# Mutating an antibody Fv against an oyster C-type lectin domain

The target was a C-type lectin domain-containing protein from oysters (Ostreidae), possibly just one domain of it: MNNCYYLSKTVATWDNAKSQCISFLAHLAEIVSIEENDWVVGTLAPTQCNDAWTRCIIFIGGNDRDNEGSFVWSSDNRTLDFYNWSPVEPNSYTVNDDCIVILYPGGEWADFGCTPTRPFLCKKPLSNL

The starting binder was this antibody Fv: VH: EVKLEESGGGLVQPGGSMKLSCAASGFTLRNYEIDWVRQSPEKGLEWVAEIAPRILGGAIHYAESVKGRFTVSRDDSKSSVYLQMNSLRAEDTGIYYCSGDNYFYWGQGTLVTVSA VL: QVVLTQSPGIMSASPGEKVTITCSASSSVNSIYWFQQKPGTSPKLWIYSTSNLASGVPARFRGSGSGTSYSLTISRMEAEDAATYYCQQRSTTSQTFGGGTKLEIK

Computed backbone of the complex, before any changes:
């Protein structure tokens, strides 16, 4: 992939994670294919969910904060056209779970609250020069 | 503002039962892990139990010292977590805290005294 | 179950003195968490995942270590740092705390 990725060593709310990615001249990651998803999880995420500090949950840029049920990427507000939902997600009982997370090591997605503090994934396009 | 508030502590005889409550405000409880931690002068801080966020199946784990006697439950509609304590022993005496979001938020604690 | 042994149990330090508190694990752990507690208050998360300062923690605090040997260091003791410090390890199924280190100001 022609992108640079950063999985944070610290935790933040989704809003603070978004701001931190911007401060790195990046954005909360949009994940647009299964190949990208598998690469990011396999390369950057822990291989086992043994340490509970992250609760095996990583924020990415997908959200439906502006329009419930209509997920967009925070980087450019484009509608998602690739999804990697866990078999039980998103569910109809979580109308206030507006922020997308990756669950590791499996790499599946869930809708989650935006206010819990979790590690987050920033993405920055590499320059073509 | 995020707040956690424990209640339900008090005096109980050995072998008795007690139910503690942890009321959460300022966040959507189902998205947070909640841990029960107790404190006594003899043992300091001691982890008791954890209930995971809903997206992790709400899994519940117990310290070996309380397994089989204590039960955690969650009522997301009431924004509350409960600790049902049965077959209480003197060594269960202490201040019981609930904590959430990776221990970033703590309640004030509620005192449980198990004494004949 | 992982046993955490803190050393020392009690210590005093003068203002400006460097302080080191250790936490030894009975078997290798992925990381250690540190909590500060003052009398009559709830514990506060102080350092998470070995080396990250919680919000509002002064920069004079540092966490370090790996495997079975971890430490909390204060580069220059201040009166407000007097408290009891606990280390903790976590797994998805079990968590344990150290016995605590009471740090007093001289």
């Amino acid at each position: 992939m022609n992108n640079c990725y950063y999985l944070s060593k610290t935790v933040a709310t989704w809003d603070n994670a978004k701001s931190q990615c911007i401060s790195f001249l990046a954005h909360l990651a949009e994940i647009v294919s299964i190949e990208e998803n598998d690469w990011v999880v396999g390369t950057l995420a822990p291989t086992q969910c043994n340490d509970a500090w992250t609760r095996c949950i990583i924020f990415i840029g997908g959200n439906d904060r502006d329009n419930e049920g209509s997920f967009v990427w925070s980087s450019d507000n484009r509608t998602l056209d690739f999804y990697n939902w866990s078999p039980v997600e998103p569910n109809s009982y979580t109308v206030n779970d507006d922020c997308i997370v990756i669950l590791y090591p499996g790499g599946e997605w869930a809708d989650f609250g935006c206010t819990p503090t979790r590690p987050f994934l920033c993405k920055k396009p590499l320059s073509n020069l | 503002e995020v707040k956690l508030e424990e209640s339900g502590g008090g005096l109980v005889q050995p072998g008795g039962s007690m139910k503690l409550s942890c009321a959460a405000s300022g966040f959507t409880l189902r998205n947070y892990e909640i841990d029960w931690v107790r404190q006594s002068p003899e043992k300091g801080l001691e982890w008791v139990a954890e209930i995971a966020p809903r997206i992790l199946g709400g899994a519940i784990h117990y310290a070996e010292s309380v397994k089989g006697r204590f039960t955690v439950s969650r009522d997301d509609s009431k924004s509350s977590v409960y600790l049902q304590m049965n077959s209480l022993r003197a060594e269960d005496t202490g201040i019981y805290y609930c904590s959430g979001d990776n221990y970033f938020y703590w309640g004030q604690g509620t005192l449980v005294t198990v004494s004949a | 179950q992982v046993v955490l042994t803190q050393s020392p149990g009690i210590m005093s330090a003068s203002p400006g003195e460097k302080v080191t508190i250790t936490c030894s694990a009975s078997s290798s752990v992925n990381s250690i968490y540190w909590f500060q507690q003052k009398p009559g208050t709830s514990p506060k998360l102080w350092i998470y995942s070995t080396s990250n300062l919680a919000s509002g923690v002064p920069a004079r605090f540092r966490g370090s270590g790996s495997g079975t040997s971890y430490s909390l260091t204060i580069s220059r003791m201040e009166a407000e740092d007097a408290a009891t410090y606990y280390c903790q390890q976590r797994s998805t199924t079990s968590q344990t705390f150290g016995g605590g280190t009471k740090l007093e100001i001289k």

The site consisted mostly of target loops, along with strands that offered a hydrophobic patch of Ile57, Leu103, Ala110 and Phe112. The heavy chain covered this patch and the stretch from Thr115 to Arg118, while the light chain met the target at Lys9 to Val11, Asn50 and Asp51. Numbering runs sequentially along each chain, without an antibody numbering scheme.

None of these antibodies was made or assayed, so every structure and binding effect is a prediction. Each design was built on, and compared with, the best one so far, called the baseline.

## CDR-H2 and the hydrophobic patch

The first mutation, heavy-chain Ile55Val, was predicted to be beneficial. Valine, one carbon smaller, packed against the same target residues as isoleucine: Ile57, Leu103, Ala110 and Phe112. The new contacts came next door, where heavy-chain Arg54 gained salt bridges to the target's Asp97 and Asp111 and a hydrogen bond to the Asp111 backbone. The smaller side chain may have let the loop settle into a better position for that arginine. This design became the baseline.

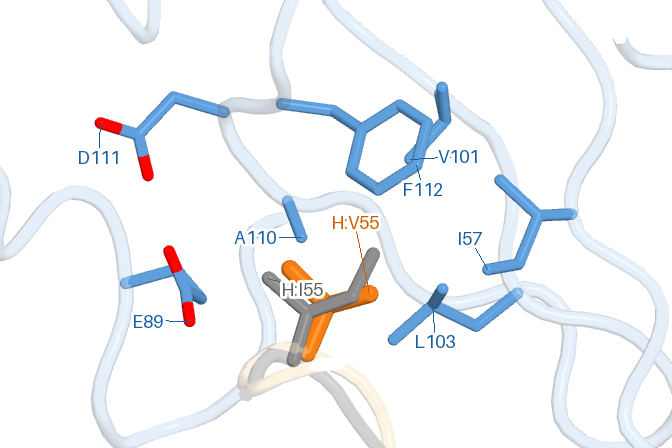
Heavy-chain Ile55Val near target Ile57, Leu103, Ala110 and Phe112, with the old side chain in gray, the new one in orange and target residues in blue. Dashes in these pictures mark polar contacts in a single prediction; the text follows the consensus of the predictions, so the two can differ.

With heavy-chain Leu56Glu, computed binding went down sharply. Leucine had rested against the target's Arg55 and Ile57. Glutamate kept those contacts and added a salt bridge to Arg55, as did heavy-chain Glu33. The contacts alone did not explain the loss, though stripping water from a carboxylate beside Ile57 may have cost more than the ion pairs returned. Leucine stayed.

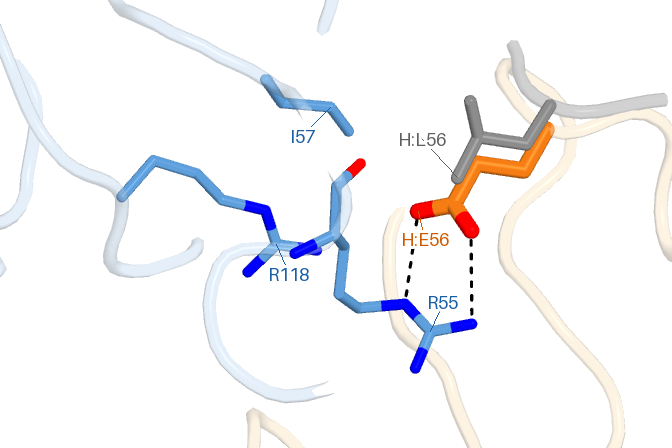
Heavy-chain Leu56Glu with target Arg55, Ile57 and Arg118.

## CDR-H3 and the charged contacts

Heavy-chain Asp101Gly was predicted to be strongly deleterious. In CDR-H3, the aspartate had hydrogen-bonded to both the side chain and backbone of the target's Thr117 and formed a salt bridge with Arg118. Glycine has no side chain to do this work, and the variant could not be placed reliably on the target.

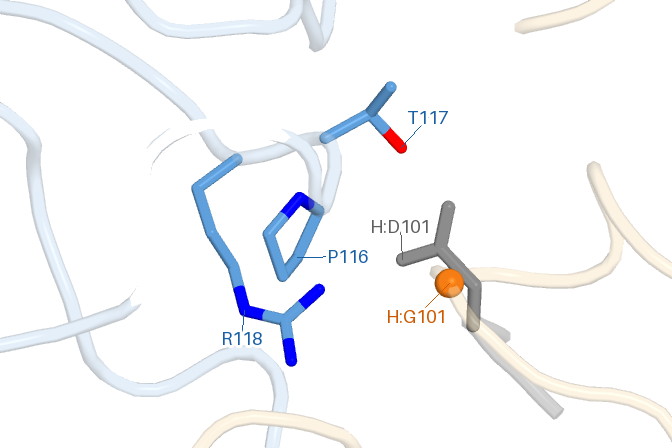
Heavy-chain Asp101Gly with target Pro116, Thr117 and Arg118.

Combining heavy-chain Arg54Gly and Phe104Tyr also lowered computed binding greatly, leaving no convincing complex. Arg54 had paired with the target's acidic Glu89, Asp97 and Asp111, while Phe104 had lain against target Val11. Losing the positive charge was a plausible cause, but the effect of tyrosine's added hydroxyl could not be separated from it. Neither mutation was kept.

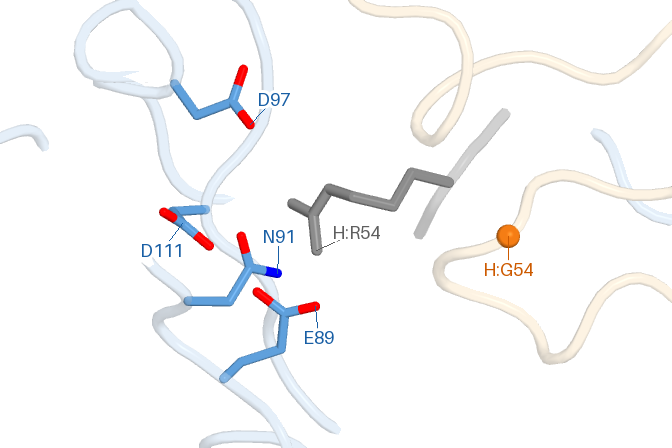
Heavy-chain Arg54Gly with target Glu89, Asn91, Asp97 and Asp111.

## The rim of CDR-H1

Heavy-chain Thr28Gln was predicted to be neutral. Threonine had only grazed the target's Asn96, and the longer glutamine brushed Asn96 and Asp97 without gripping either, as might be expected for a polar side chain at the edge of an interface. Light-chain Tyr33 and Tyr48 picked up contacts with target Trp53, to no clear advantage. The baseline kept its threonine.

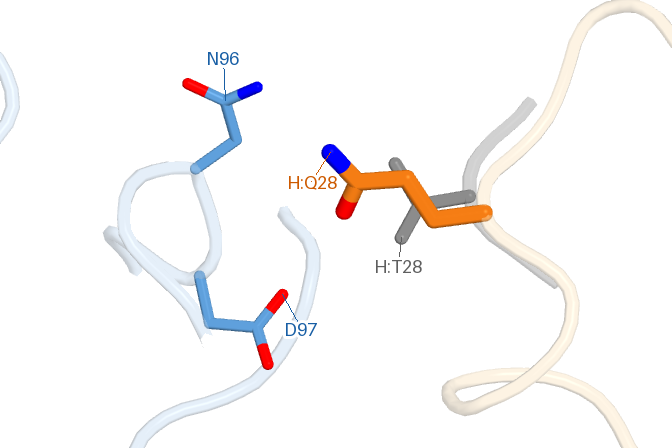
Heavy-chain Thr28Gln with target Asn96 and Asp97.

## Side chains of CDR-H3 and CDR-H1

A large drop in computed binding followed heavy-chain Asn102Asp. Asparagine had packed against the target's Trp53, whereas aspartate only skimmed Ala52, Thr54 and Arg55, forming no salt bridge. Farther away, heavy-chain Asn31 lost contact with target Gly113, and heavy-chain Arg54 let go of Asp97. Since the two side chains are almost the same shape, the likely problem was an unpaired negative charge right beside heavy-chain Asp101.

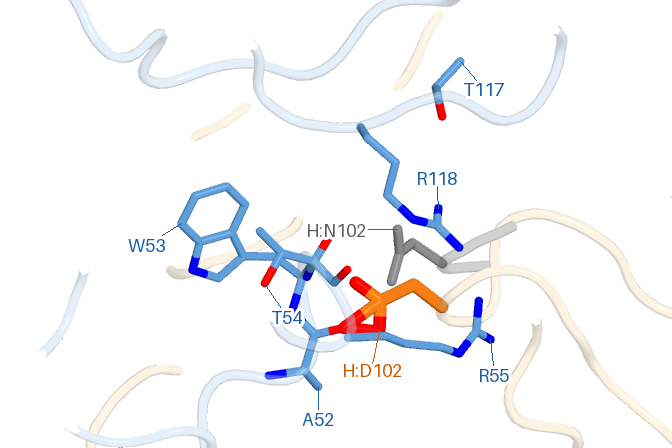
Heavy-chain Asn102Asp with target Ala52, Trp53, Thr54 and Arg55.

The next design paired heavy-chain Tyr32Lys with light-chain Ser91Met, and was predicted to be highly deleterious. The tyrosine had hydrogen-bonded to the target's Thr115 and packed against Pro116, a natural partner for an aromatic ring. The serine, in CDR-L3, had no consistent target contact. No reliable binding arrangement emerged, and either the missing ring or the bulkier methionine could have been responsible.

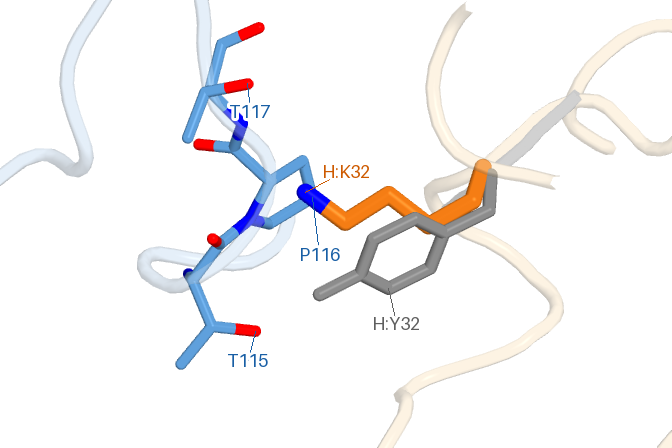
Heavy-chain Tyr32Lys, overlaid on the baseline's pose, with target Thr115, Pro116 and Thr117.

Heavy-chain Arg30Ser together with Asp101Asn sent computed binding far down. Arg30 had packed against the target's Thr94 and formed a salt bridge with Asp97, while serine made only glancing contact with Thr94. Asn101 preserved the hydrogen bonds to target Thr117 but lost the salt bridge to Arg118. This suggested that hydrogen bonding alone might be insufficient there, although the simultaneous loss of Arg30 clouded the inference.

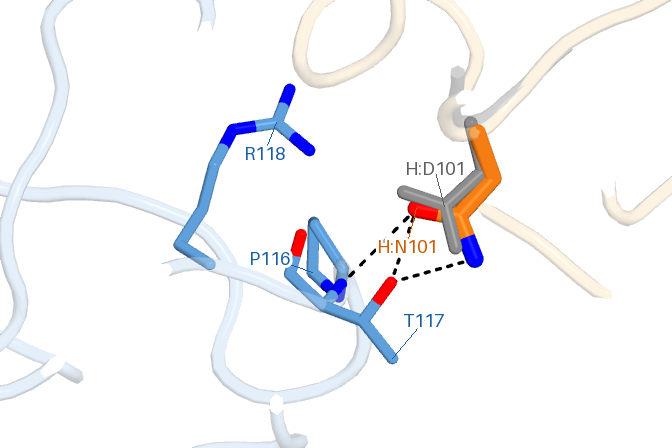
Heavy-chain Asp101Asn with target Pro116, Thr117 and Arg118.

Heavy-chain Asp101Pro was likewise predicted to be very deleterious, and its position on the target was uncertain. Proline could replace neither the aspartate's side-chain hydrogen bonding to target Thr117 nor its charge opposite Arg118. Its ring may also have constrained the loop, but the similar result with flexible glycine pointed to the missing carboxylate.

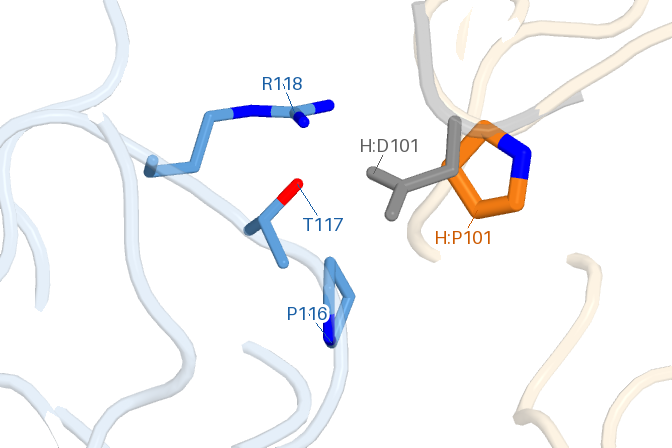
Heavy-chain Asp101Pro, overlaid on the baseline's pose, with target Pro116, Thr117 and Arg118.

## Around the target's acidic cluster

Computed binding went down with heavy-chain Arg54Pro, though less steeply. Where arginine had engaged the target's Glu89, Asp97 and Asp111, proline made no lasting contact. Heavy-chain Val55 also lost its packing against target Ile57, and heavy-chain Arg30 moved from Thr94 to a hydrogen bond with Asn91. This single mutation supported a role for the arginine, although proline's effect on loop shape may have contributed. The baseline was unchanged.

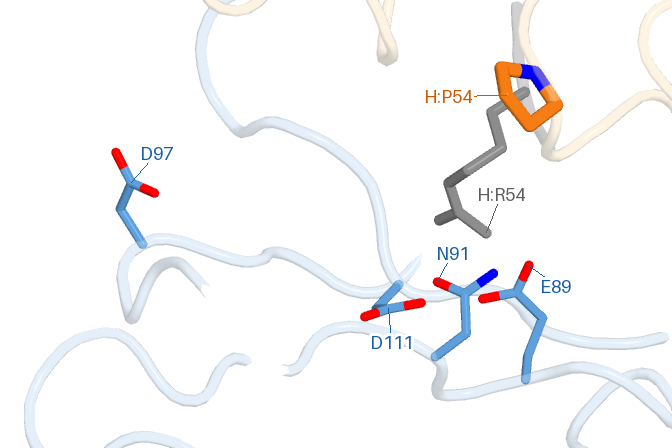
Heavy-chain Arg54Pro with target Glu89, Asn91, Asp97 and Asp111.

For heavy-chain Asn31Ile, the predicted effect was strongly deleterious. Asparagine had hydrogen-bonded to the target's Asp97 while fitting against Phe112 and Gly113. With isoleucine, no dependable complex was found. A branched, nonpolar side chain probably fitted poorly so close to the target's backbone, where it could offer no hydrogen bond.

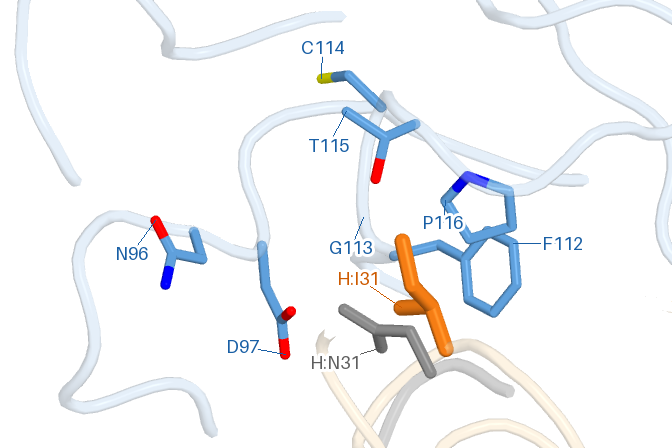
Heavy-chain Asn31Ile, overlaid on the baseline's pose, with target Asp97, Phe112 and Gly113.

## Facing Thr117 and Arg118

Heavy-chain Asp101Gln brought computed binding down steeply and left the antibody without a well-defined placement. Glutamine can form hydrogen bonds, but it is longer than aspartate and uncharged. It presumably matched neither the spacing of the target's Thr117 nor the charge of Arg118.

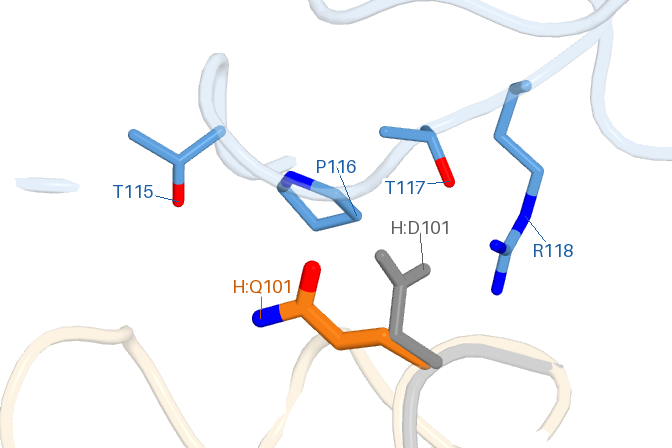
Heavy-chain Asp101Gln, overlaid on the baseline's pose, with target Thr115, Pro116, Thr117 and Arg118.

Heavy-chain Asp101Asn returned alongside light-chain Asn52His, a combination predicted to be severely deleterious. The first mutation removed the charge facing target Arg118, and the second replaced a CDR-L2 residue that had hydrogen-bonded to the backbone of target Lys9. The resulting complex was too uncertain to interpret. Both designs containing Asn101 had now fared poorly, though neither tested it alone.

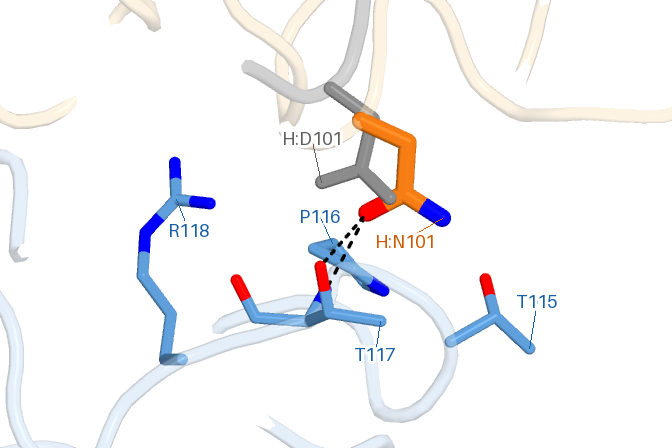
Heavy-chain Asp101Asn with target Thr115, Pro116, Thr117 and Arg118.

## Across the heavy-chain loops

When heavy-chain Arg54Leu was combined with Asp101Thr, computed binding fell a long way, again without a trustworthy placement. Leucine could not pair with the target's Glu89, Asp97 or Asp111, and threonine could not form the salt bridge to Arg118. The result agreed with the earlier losses at both positions, but did not show how much each mutation cost.

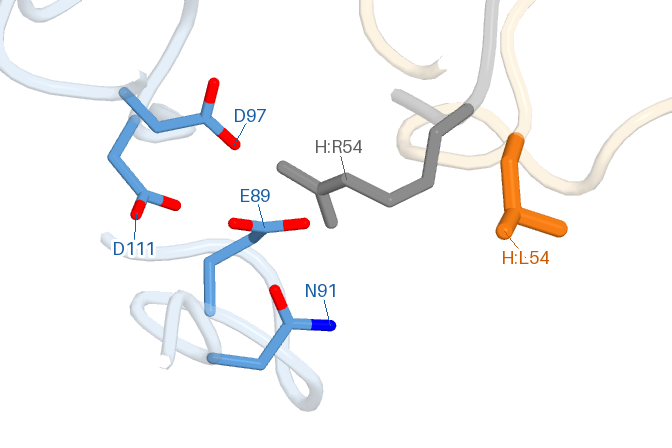
Heavy-chain Arg54Leu, overlaid on the baseline's pose, with target Glu89, Asn91, Asp97 and Asp111.

Heavy-chain Asn31Asp together with Asn102Leu was predicted to be beneficial. Asp31 kept asparagine's packing against the target's Phe112 and Gly113, and traded the hydrogen bond to Asp97 for one to the Gly113 backbone. At position 102, packing shifted from target Trp53 to Arg118, whose long hydrocarbon stem can suit a leucine. Heavy-chain Arg30 left Thr94 and hydrogen-bonded to Ser92, and both it and heavy-chain Arg54 gave up their salt bridges to Asp97, which therefore appeared dispensable. Neither mutation was tried alone, so the gain belonged to the pair. Both were carried forward.

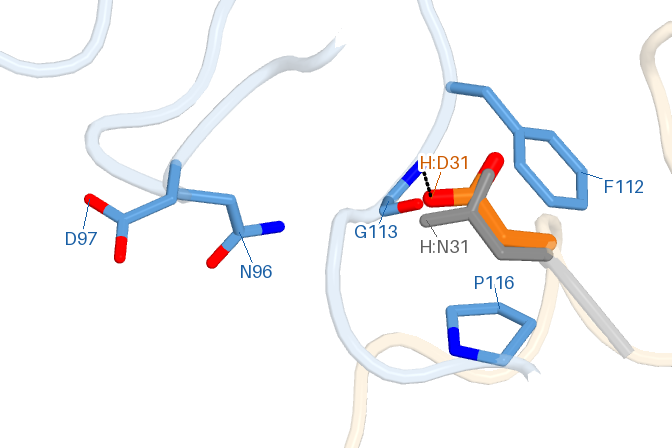
Heavy-chain Asn31Asp with target Asp97, Phe112 and Gly113.

## The whole interface

That design was the best overall, carrying heavy-chain Asn31Asp, Ile55Val and Asn102Leu. Its computed binding was far above that of the starting antibody, and its interface was predicted with confidence.

Its sequence was: VH: EVKLEESGGGLVQPGGSMKLSCAASGFTLRDYEIDWVRQSPEKGLEWVAEIAPRVLGGAIHYAESVKGRFTVSRDDSKSSVYLQMNSLRAEDTGIYYCSGDLYFYWGQGTLVTVSA VL: QVVLTQSPGIMSASPGEKVTITCSASSSVNSIYWFQQKPGTSPKLWIYSTSNLASGVPARFRGSGSGTSYSLTISRMEAEDAATYYCQQRSTTSQTFGGGTKLEIK

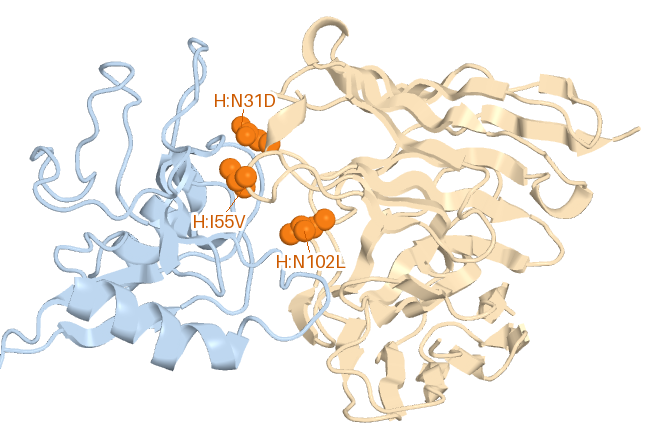
The final complex, with the target in pale blue, the antibody in pale orange and the side chains that differ from the start as orange spheres.

## What the target wants from a binder

The predictions favored a hydrophobic contact flanked by well-matched charges. Heavy-chain Asp101 looked least replaceable, offering a short acidic side chain to the target's Thr117 and Arg118, with heavy-chain Glu33 also pairing with Arg118. Heavy-chain Arg54 supplied the positive charge for target Glu89 and Asp111. On the hydrophobic side, the predictions favored a compact valine at heavy-chain position 55, against target Leu103, Ala110 and Phe112, and leucine at 56, against Arg55 and Ile57.

A small polar residue suited heavy-chain position 31, and an uncharged one suited 102, with aspartate and leucine favored as a pair. Heavy-chain Tyr32 and Phe104, and the light-chain contacts around target Lys9 to Val11 and Asn50 to Trp53, completed the interface, though their individual worth was not isolated. Heavy-chain position 28 tolerated a longer polar residue.

The changes to avoid, according to the predictions, were removing the charge at heavy-chain 101 or 54, adding an acid at 56 or 102, and placing a branched hydrophobe at 31. Even a new salt bridge, as glutamate at 56 showed, was no guarantee of better computed binding.